Nanobody design against a Rhizobium toxin

The target is a toxin from Rhizobium, possibly a single domain of it: MSVKSRSCKLLPKARQDLEAIWRYTFETWSLQQANTYYSELIGCFPELAAGTARGRKVSGIKPDYLALACGSHFIIYKGDAQTLTIIRILHRRMNIAAHL

The starting nanobody, numbered sequentially along its chain: EVQLVESGGGLVQAGGSLRLSCAASGSISSISAMGWYRQAPGKQRVVVASIIHSGITDYSNSVKGRFTISRDNAKNTVYLQMNSLKPEDTAVYYCWLLTLFGKEYWGQGTQVTVSS

The predicted pose of the binder on its target:
Amino acid sequence: MSVKSRSCKLLPKARQDLEAIWRYTFETWSLQQANTYYSELIGCFPELAAGTARGRKVSGIKPDYLALACGSHFIIYKGDAQTLTIIRILHRRMNIAAHL
Amino acid sequence: EVQLVESGGGLVQAGGSLRLSCAASGSISSISAMGWYRQAPGKQRVVVASIIHSGITDYSNSVKGRFTISRDNAKNTVYLQMNSLKPEDTAVYYCWLLTLFGKEYWGQGTQVTVSS
Repeated sequence: MSVKSRSCKLLPKARQDLEAIWRYTFETWSLQQANTYYSELIGCFPELAAGTARGRKVSGIKPDYLALACGSHFIIYKGDAQTLTIIRILHRRMNIAAHL
Repeated sequence: EVQLVESGGGLVQAGGSLRLSCAASGSISSISAMGWYRQAPGKQRVVVASIIHSGITDYSNSVKGRFTISRDNAKNTVYLQMNSLKPEDTAVYYCWLLTLFGKEYWGQGTQVTVSS
């Protein structure tokens, strides 16, 4: 029996985070690496939506927010039975609460 | 399923220009990026230019200043304006599309041949 995936949406700030990461990766390494890493981050979204990956709670933020490590970043998200919402995508060295 | 259809390739003299188009059709979820790759005979497929959802663009060093990528969001179409073409630009050019759920799509390719 397959597990049904939730629908997924990105909040405007999460879209901005992805764009900033893409540009940073291009400026630091290459366009090829930028496209590859961008795809890796986005590839975590269906895993979260399907429930095959699950983040953990983080102290100091809203109780329904979870964080999943993906590459060098945390994907900050929330969800109910039908919808997964991507809130932010923050570098692992960032203080999560300070950037929400 | 998504289909990507490239057009605009052909034979052109060095110094000339071509404009490639790639239209995406089918069951498209949210697009996160589109771009162009190329594969010269006997070489690996390499990135030429990309445009992400926000409209930010970037280019490989070999084409920067000569090629311009642009997008028509209403038509899910990406373009590559290729100016000052060189014989080294001869390749099959492939359209690339990445969705917000990590699904990649590739076109069948369009041949660009630049004669000296």

All structures and effects described here are computed, and none has been measured in an experiment.

1. The swap G102L, in the binder's CDR3, scores far below the starting design. Gly102 only grazes the target's Ser39, Ile42 and Gly43, and with leucine there the model finds no reliable binding pose. Glycine takes little room and allows backbone angles that other residues resist, so leucine may crowd the target helix or distort the loop. The starting design remains the current lead.

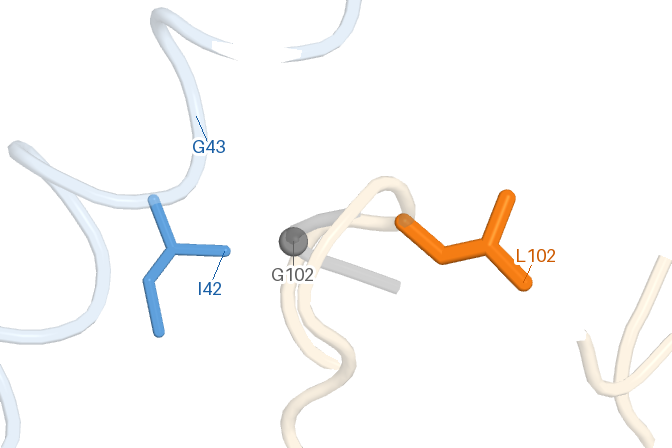
G102L near target Ile42 and Gly43, with the old side chain in gray, the new one in orange and the target's residues in blue. Here and below, any dashes link polar atoms that lie close in one sampled model; the text goes by what most predictions agree on, which may be fewer bonds.

2. With I52T in CDR2, predicted affinity is much lower. Ile52 rests against Glu19 and Trp22 on a target helix, whereas the threonine variant cannot be placed with confidence. Threonine keeps the branched shape of isoleucine but is smaller and polar, so it probably covers the tryptophan ring less well. Isoleucine stays.

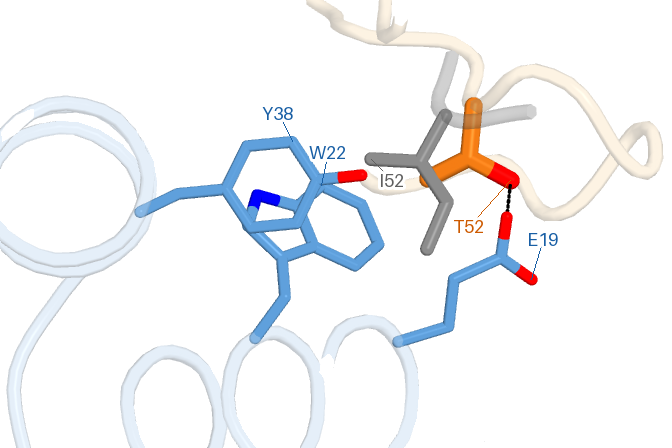
I52T beside target Glu19, Trp22 and Tyr38.

3. The CDR2 pair S50T+I56S scores above the current lead. Thr50 keeps the serine's hydrogen bond to target Asn35 and its contacts with Trp22 and Leu31, and now also presses against Asn35. Ser56 trades the isoleucine's contact with Trp22 for a hydrogen bond to Glu19. Nearby, binder Asp58 gains a salt bridge to target Arg23, while binder Ser54 stops packing against Glu19. Either a snugger fit at 50 or a polar partner for the glutamate could help, but the swaps cannot be credited separately. Both are carried forward.

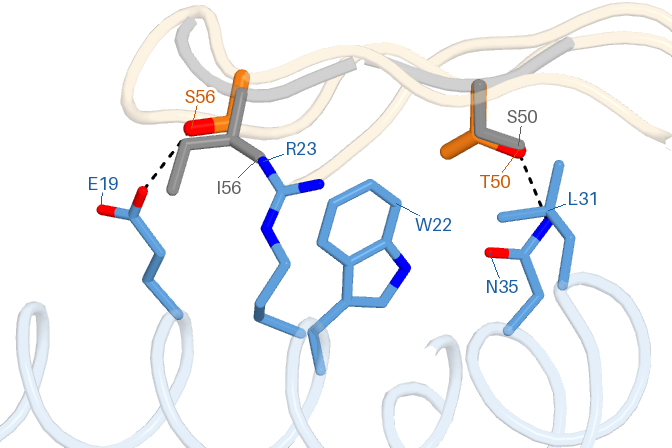
S50T+I56S among target Glu19, Trp22, Arg23, Leu31 and Asn35.

4. L100H, in CDR3, leaves predicted affinity about the same. Leu100 lies against target Leu10 and Phe45, while histidine merely brushes these residues, Cys8 and Ile42. Elsewhere, binder Ser32 and Glu104 gain hydrogen bonds to target Tyr38 and Ser39, respectively, but the Ile52 contact with Tyr38 and the Asp58 salt bridge disappear. The changes may cancel, or the leucine may contribute little. The current lead is unchanged.

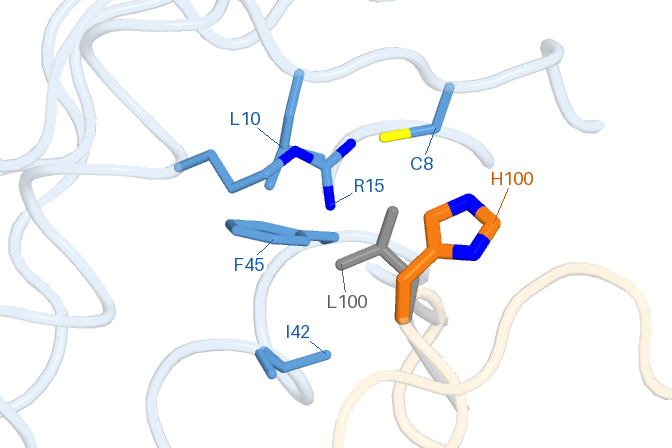
L100H with target Cys8, Leu10, Arg15, Ile42 and Phe45.

5. For L98Y, also in CDR3, the predicted effect is strongly negative. Leu98 fits against Tyr38 and Ser39 on a target helix, and no dependable pose emerges once tyrosine replaces it. A plausible reading is that this spot suits a compact nonpolar side chain and cannot take a long, rigid ring with a hydroxyl at its tip. Leucine is retained.

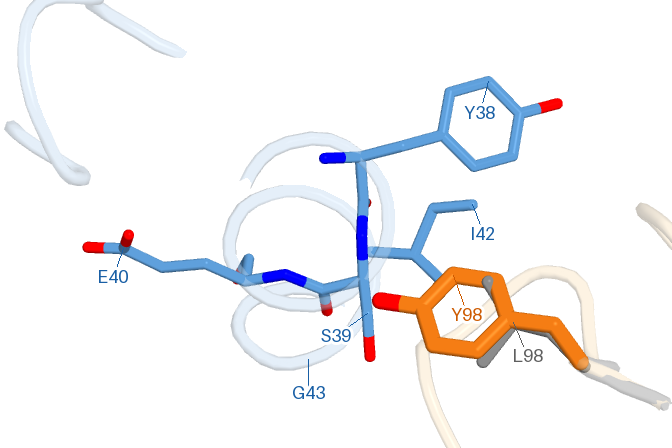
L98Y in superimposed designs, near target Tyr38, Ser39, Glu40, Ile42 and Gly43.

6. Y59F, in CDR2, scores level with the current lead. Either ring makes only glancing contact with target Phe26 and Leu31, and the one addition is that binder His53 now leans on target Glu19. The swap removes just a hydroxyl, which appears to do little at this edge of the interface. It is not carried forward.

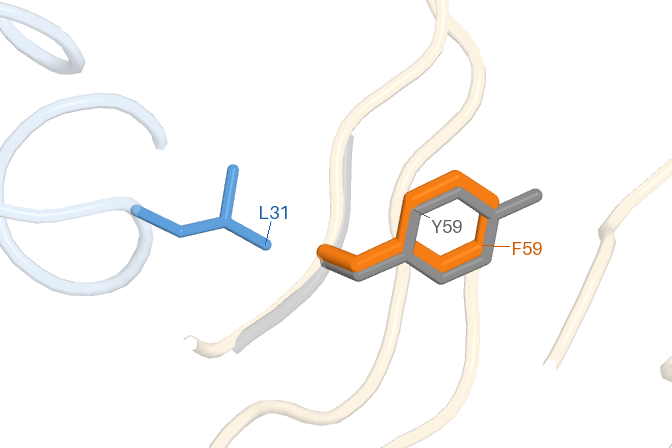
Y59F next to target Leu31.

7. The CDR1 swap A33R is predicted to diminish binding sharply. Ala33 scarcely reaches target Tyr38, whereas arginine forms a salt bridge with Glu19, lies against Trp22 and Tyr38, and hydrogen bonds to Tyr38. Binder Leu98 also gains contact with target Ile42. However, binder Thr50 stops packing against Trp22 and Asn35, and Ser32 exchanges its backbone hydrogen bond to Tyr38 for a side-chain one.

These contacts do not readily explain so large a drop. Fitting a long, charged residue here may disturb its neighbors, a reminder that extra contacts need not improve a design. Alanine stays.

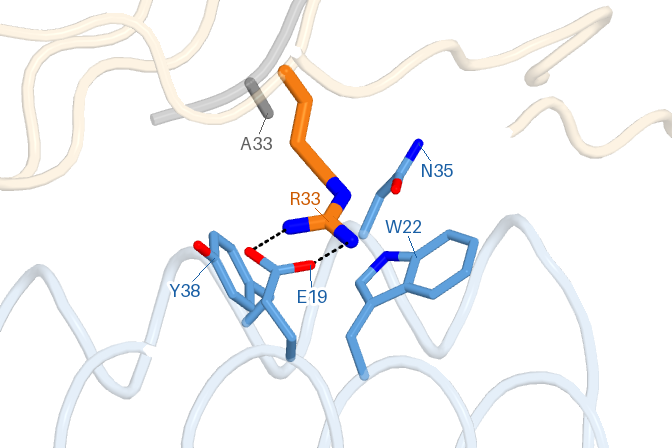
A33R among target Glu19, Trp22, Asn35 and Tyr38.

8. L98E makes the nanobody less likely to bind, by the model. The binder adopts a different pose, in which position 98 leaves target Tyr38 and Ser39 and forms salt bridges with Arg92 and Arg93. A carboxylate is costly to bury where leucine sat, which may be why it ends up beside arginines. The new salt bridges belong to a less favorable arrangement, and the current lead keeps Leu98.

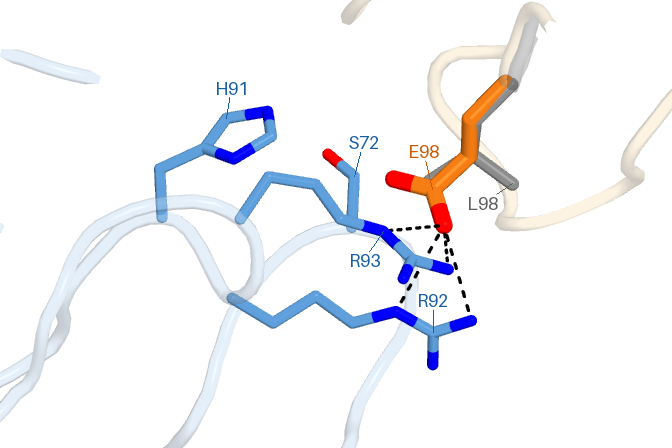
L98E in superimposed designs, with target Ser72, His91, Arg92 and Arg93.

9. H53F, in CDR2, is predicted to boost binding. His53 contacts target Arg15 and Tyr38, with hydrogen bonds to the Arg15 backbone and to Tyr38. Phenylalanine gives up those bonds but keeps both contacts and reaches Leu18 as well, while binder Leu100 loses its contact with target Leu10. A larger, nonpolar ring seems to suit a patch built from a leucine, a tyrosine and an arginine's hydrocarbon stem. This variant becomes the current lead.

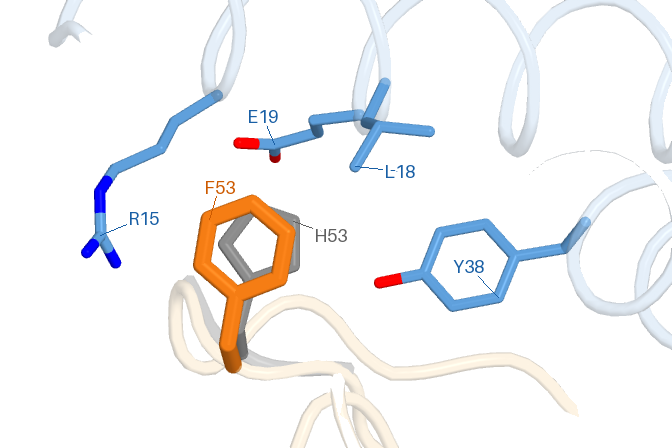
H53F against target Arg15, Leu18, Glu19 and Tyr38.

10. With F53V, predicted affinity is lower. Where phenylalanine covers target Arg15, Leu18 and Tyr38, valine only skims Arg15 and Tyr38 and misses Leu18. Both side chains are hydrophobic, so the comparison suggests that this position also needs reach and a broad surface. Phe53 stays.

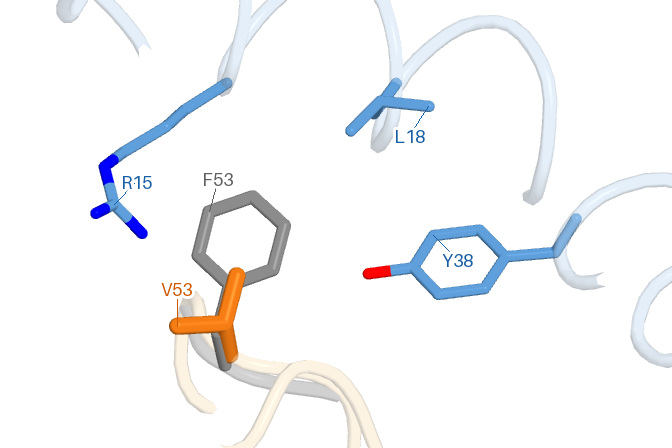
F53V near target Arg15, Leu18 and Tyr38.

11. The I52F variant scores far below the current lead. Ile52 nestles among target Glu19, Trp22 and Tyr38, and the phenylalanine version has no trustworthy pose. Since the smaller, polar threonine also fares badly, the site seems to demand a particular size and shape as well as nonpolar character. Isoleucine is kept.

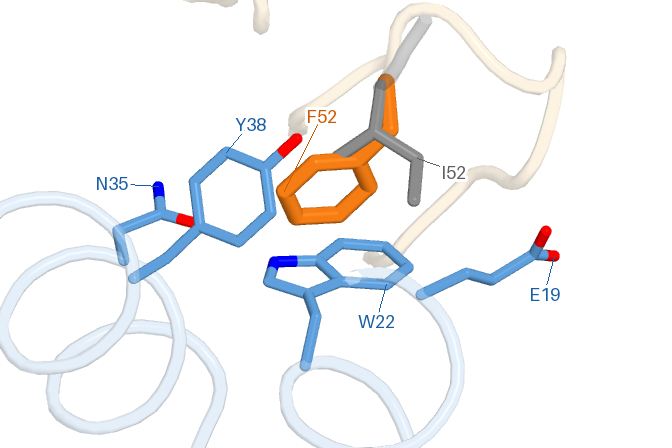
I52F in superimposed designs, among target Glu19, Trp22, Asn35 and Tyr38.

12. Combining F53I+L98E has a large negative predicted effect. The binder takes another pose: position 53 moves from target Arg15, Leu18 and Tyr38 to Thr28 and Trp29, and position 98 moves from Tyr38 and Ser39 into salt bridges with Arg92 and Arg93. L98E alone finds the same arginines in variant 8, so it may drive the move, though the share of F53I is not isolated. Neither swap is kept.

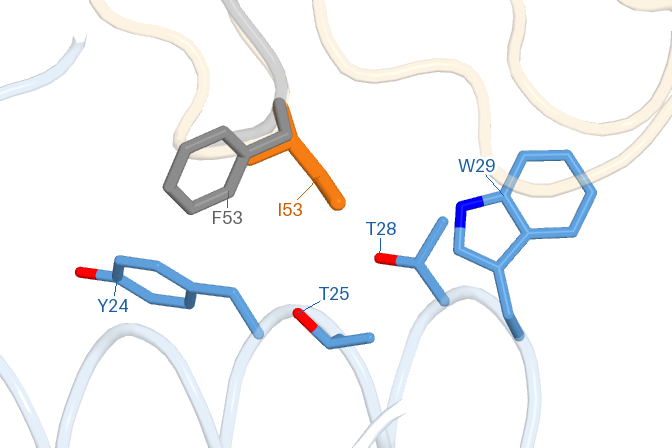
F53I in superimposed designs, with target Tyr24, Thr25, Thr28 and Trp29.

13. D58L, in CDR2, makes binding more likely, by the model. Asp58 lies against target Trp22 and Phe26 and forms a salt bridge with Arg23. Leucine gives up the salt bridge but packs against all of these residues and Leu31 too. Elsewhere, binder Leu100 regains target Leu10, and binder Thr50 loses touch with Leu31. The surroundings are largely nonpolar, so covering them with leucine is probably worth more than a charge pair that competes with water. The variant takes over as the current lead.

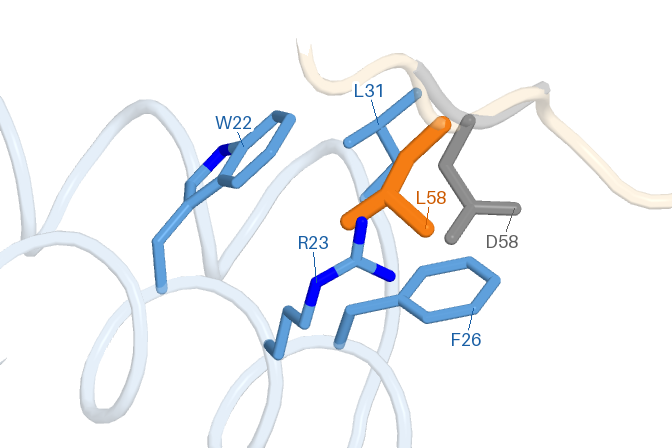
D58L against target Trp22, Arg23, Phe26 and Leu31.

14. Predicted affinity is far lower with T50K+F53L. In the current lead, Thr50 sits against target Trp22 and Asn35 and hydrogen bonds to the latter, while Phe53 covers Arg15 and Leu18. The variant yields no reliable pose. Lysine may be too long and charged for a spot that accepts serine and threonine, and leucine lacks the flat ring at 53, but the loss cannot be assigned to either. Both are dropped.

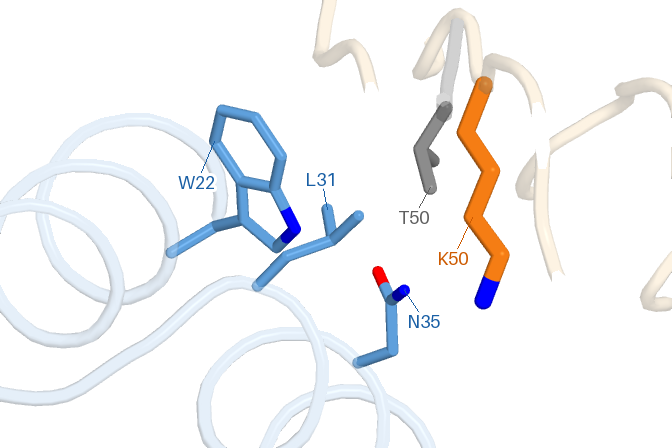
T50K beside target Trp22, Leu31 and Asn35.

15. The pair I52K+F101Y is predicted to diminish binding greatly. Before the swaps, Ile52 contacts target Glu19, Trp22 and Tyr38, and Phe101 in CDR3 rests on Ser7 and Cys8 of a target strand. Afterward, the model cannot settle on a pose. The other swaps at 52 make lysine a likely cause, even with Glu19 nearby as a possible partner, but the added hydroxyl at 101 is not tested alone. The current lead stands.

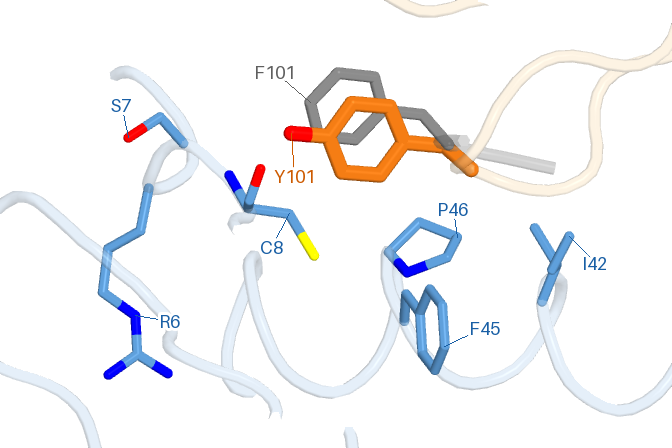
F101Y in superimposed designs, near target Arg6, Ser7, Cys8, Ile42, Phe45 and Pro46.

16. For T99F, in CDR3, the predicted effect is neutral. Threonine and phenylalanine alike hardly touch target Ile42, although binder Phe101 picks up a contact with target Phe45. The new ring probably points away from the interface, where its nonpolar surface has little to cover. Thr99 remains.

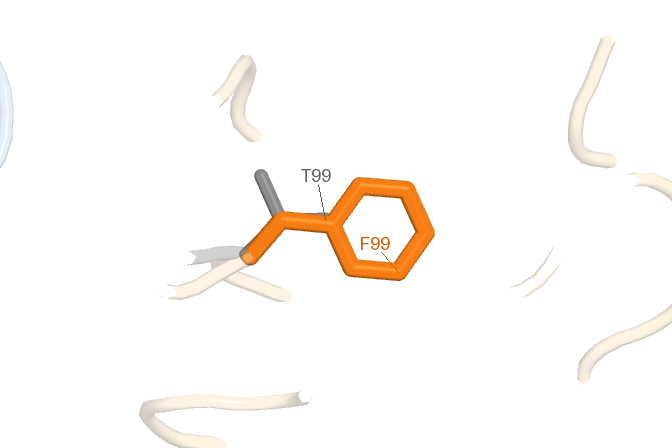
T99F, with no target residue close enough to be drawn.

17. L100G scores about the same as the current lead. Leucine packs against target Leu10 and Phe45, whereas glycine has only faint contact with Ile42 and Phe45. Together with the histidine variant, this suggests that the side chain at 100 adds little, however well placed it looks. The swap is not adopted.

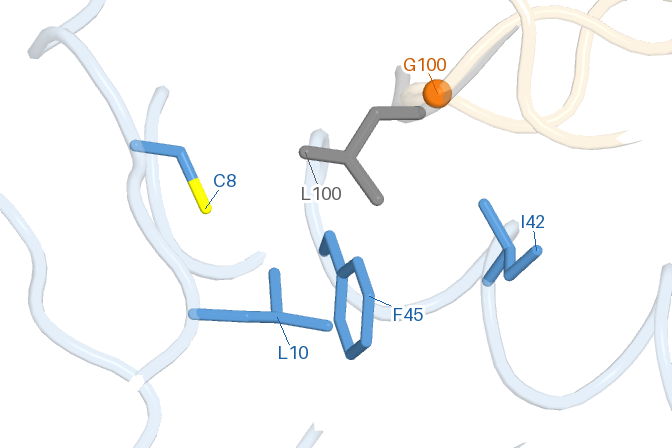
L100G near target Cys8, Leu10, Ile42 and Phe45.

18. F53Y brings no real change in predicted affinity. Phenylalanine lies against target Arg15 and Leu18, while tyrosine lies against Arg15 and Tyr38 and adds a hydrogen bond to the Arg15 backbone. Both outdo or match a ring that scores above histidine and valine, so the shared six-membered ring probably matters more than the hydrogen bond. Phe53 is retained.

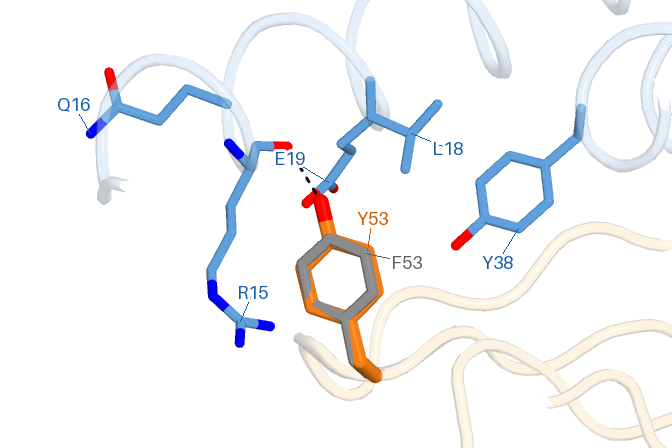
F53Y with target Arg15, Gln16, Leu18, Glu19 and Tyr38.

The best design overall is variant 13, which carries S50T+H53F+I56S+D58L, all in CDR2. It scores far above the starting design, and its interface is predicted with confidence.

Its sequence is: EVQLVESGGGLVQAGGSLRLSCAASGSISSISAMGWYRQAPGKQRVVVATIIFSGSTLYSNSVKGRFTISRDNAKNTVYLQMNSLKPEDTAVYYCWLLTLFGKEYWGQGTQVTVSS

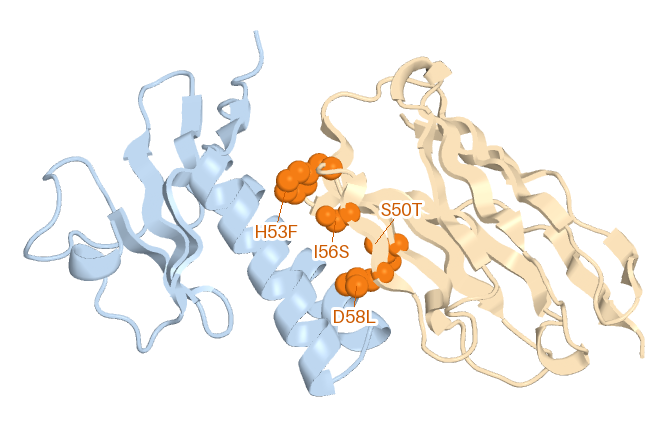
The whole final complex, with the target in pale blue, the binder in pale orange and the side chains that differ from the start as orange spheres.

The predictions favor a binder that covers the target's helical face around Trp22 and Tyr38 with well-fitted nonpolar side chains. On the binder, that means isoleucine at 52 against Glu19, Trp22 and Tyr38, phenylalanine or tyrosine at 53 over Arg15, leucine at 58 against Trp22, Arg23, Phe26 and Leu31, and leucine at 98 against Tyr38 and Ser39. Small hydroxyl residues supply polar contacts: Thr50 hydrogen bonds to target Asn35 and Ser56 to Glu19 and Arg23, though their benefit is seen only as a pair.

Other binder residues complete the modelled interface without being tested alone. Tyr37 and Trp96 meet target Asn35, Val47 meets Leu31 and Gln32, Ser32 bonds to Tyr38, Ser54 bonds to Glu19, and Phe101 rests on Ser7 and Cys8. Binder positions 59, 99 and 100 accept the swaps tried with no predicted gain or loss.

The predictions also favor keeping binder Ala33 and Gly102 small. They argue against threonine or phenylalanine at 52, valine at 53, and tyrosine or glutamate at 98. Added charges deserve particular caution, since every variant that introduces arginine, lysine or glutamate scores below its lead, even when a new salt bridge forms.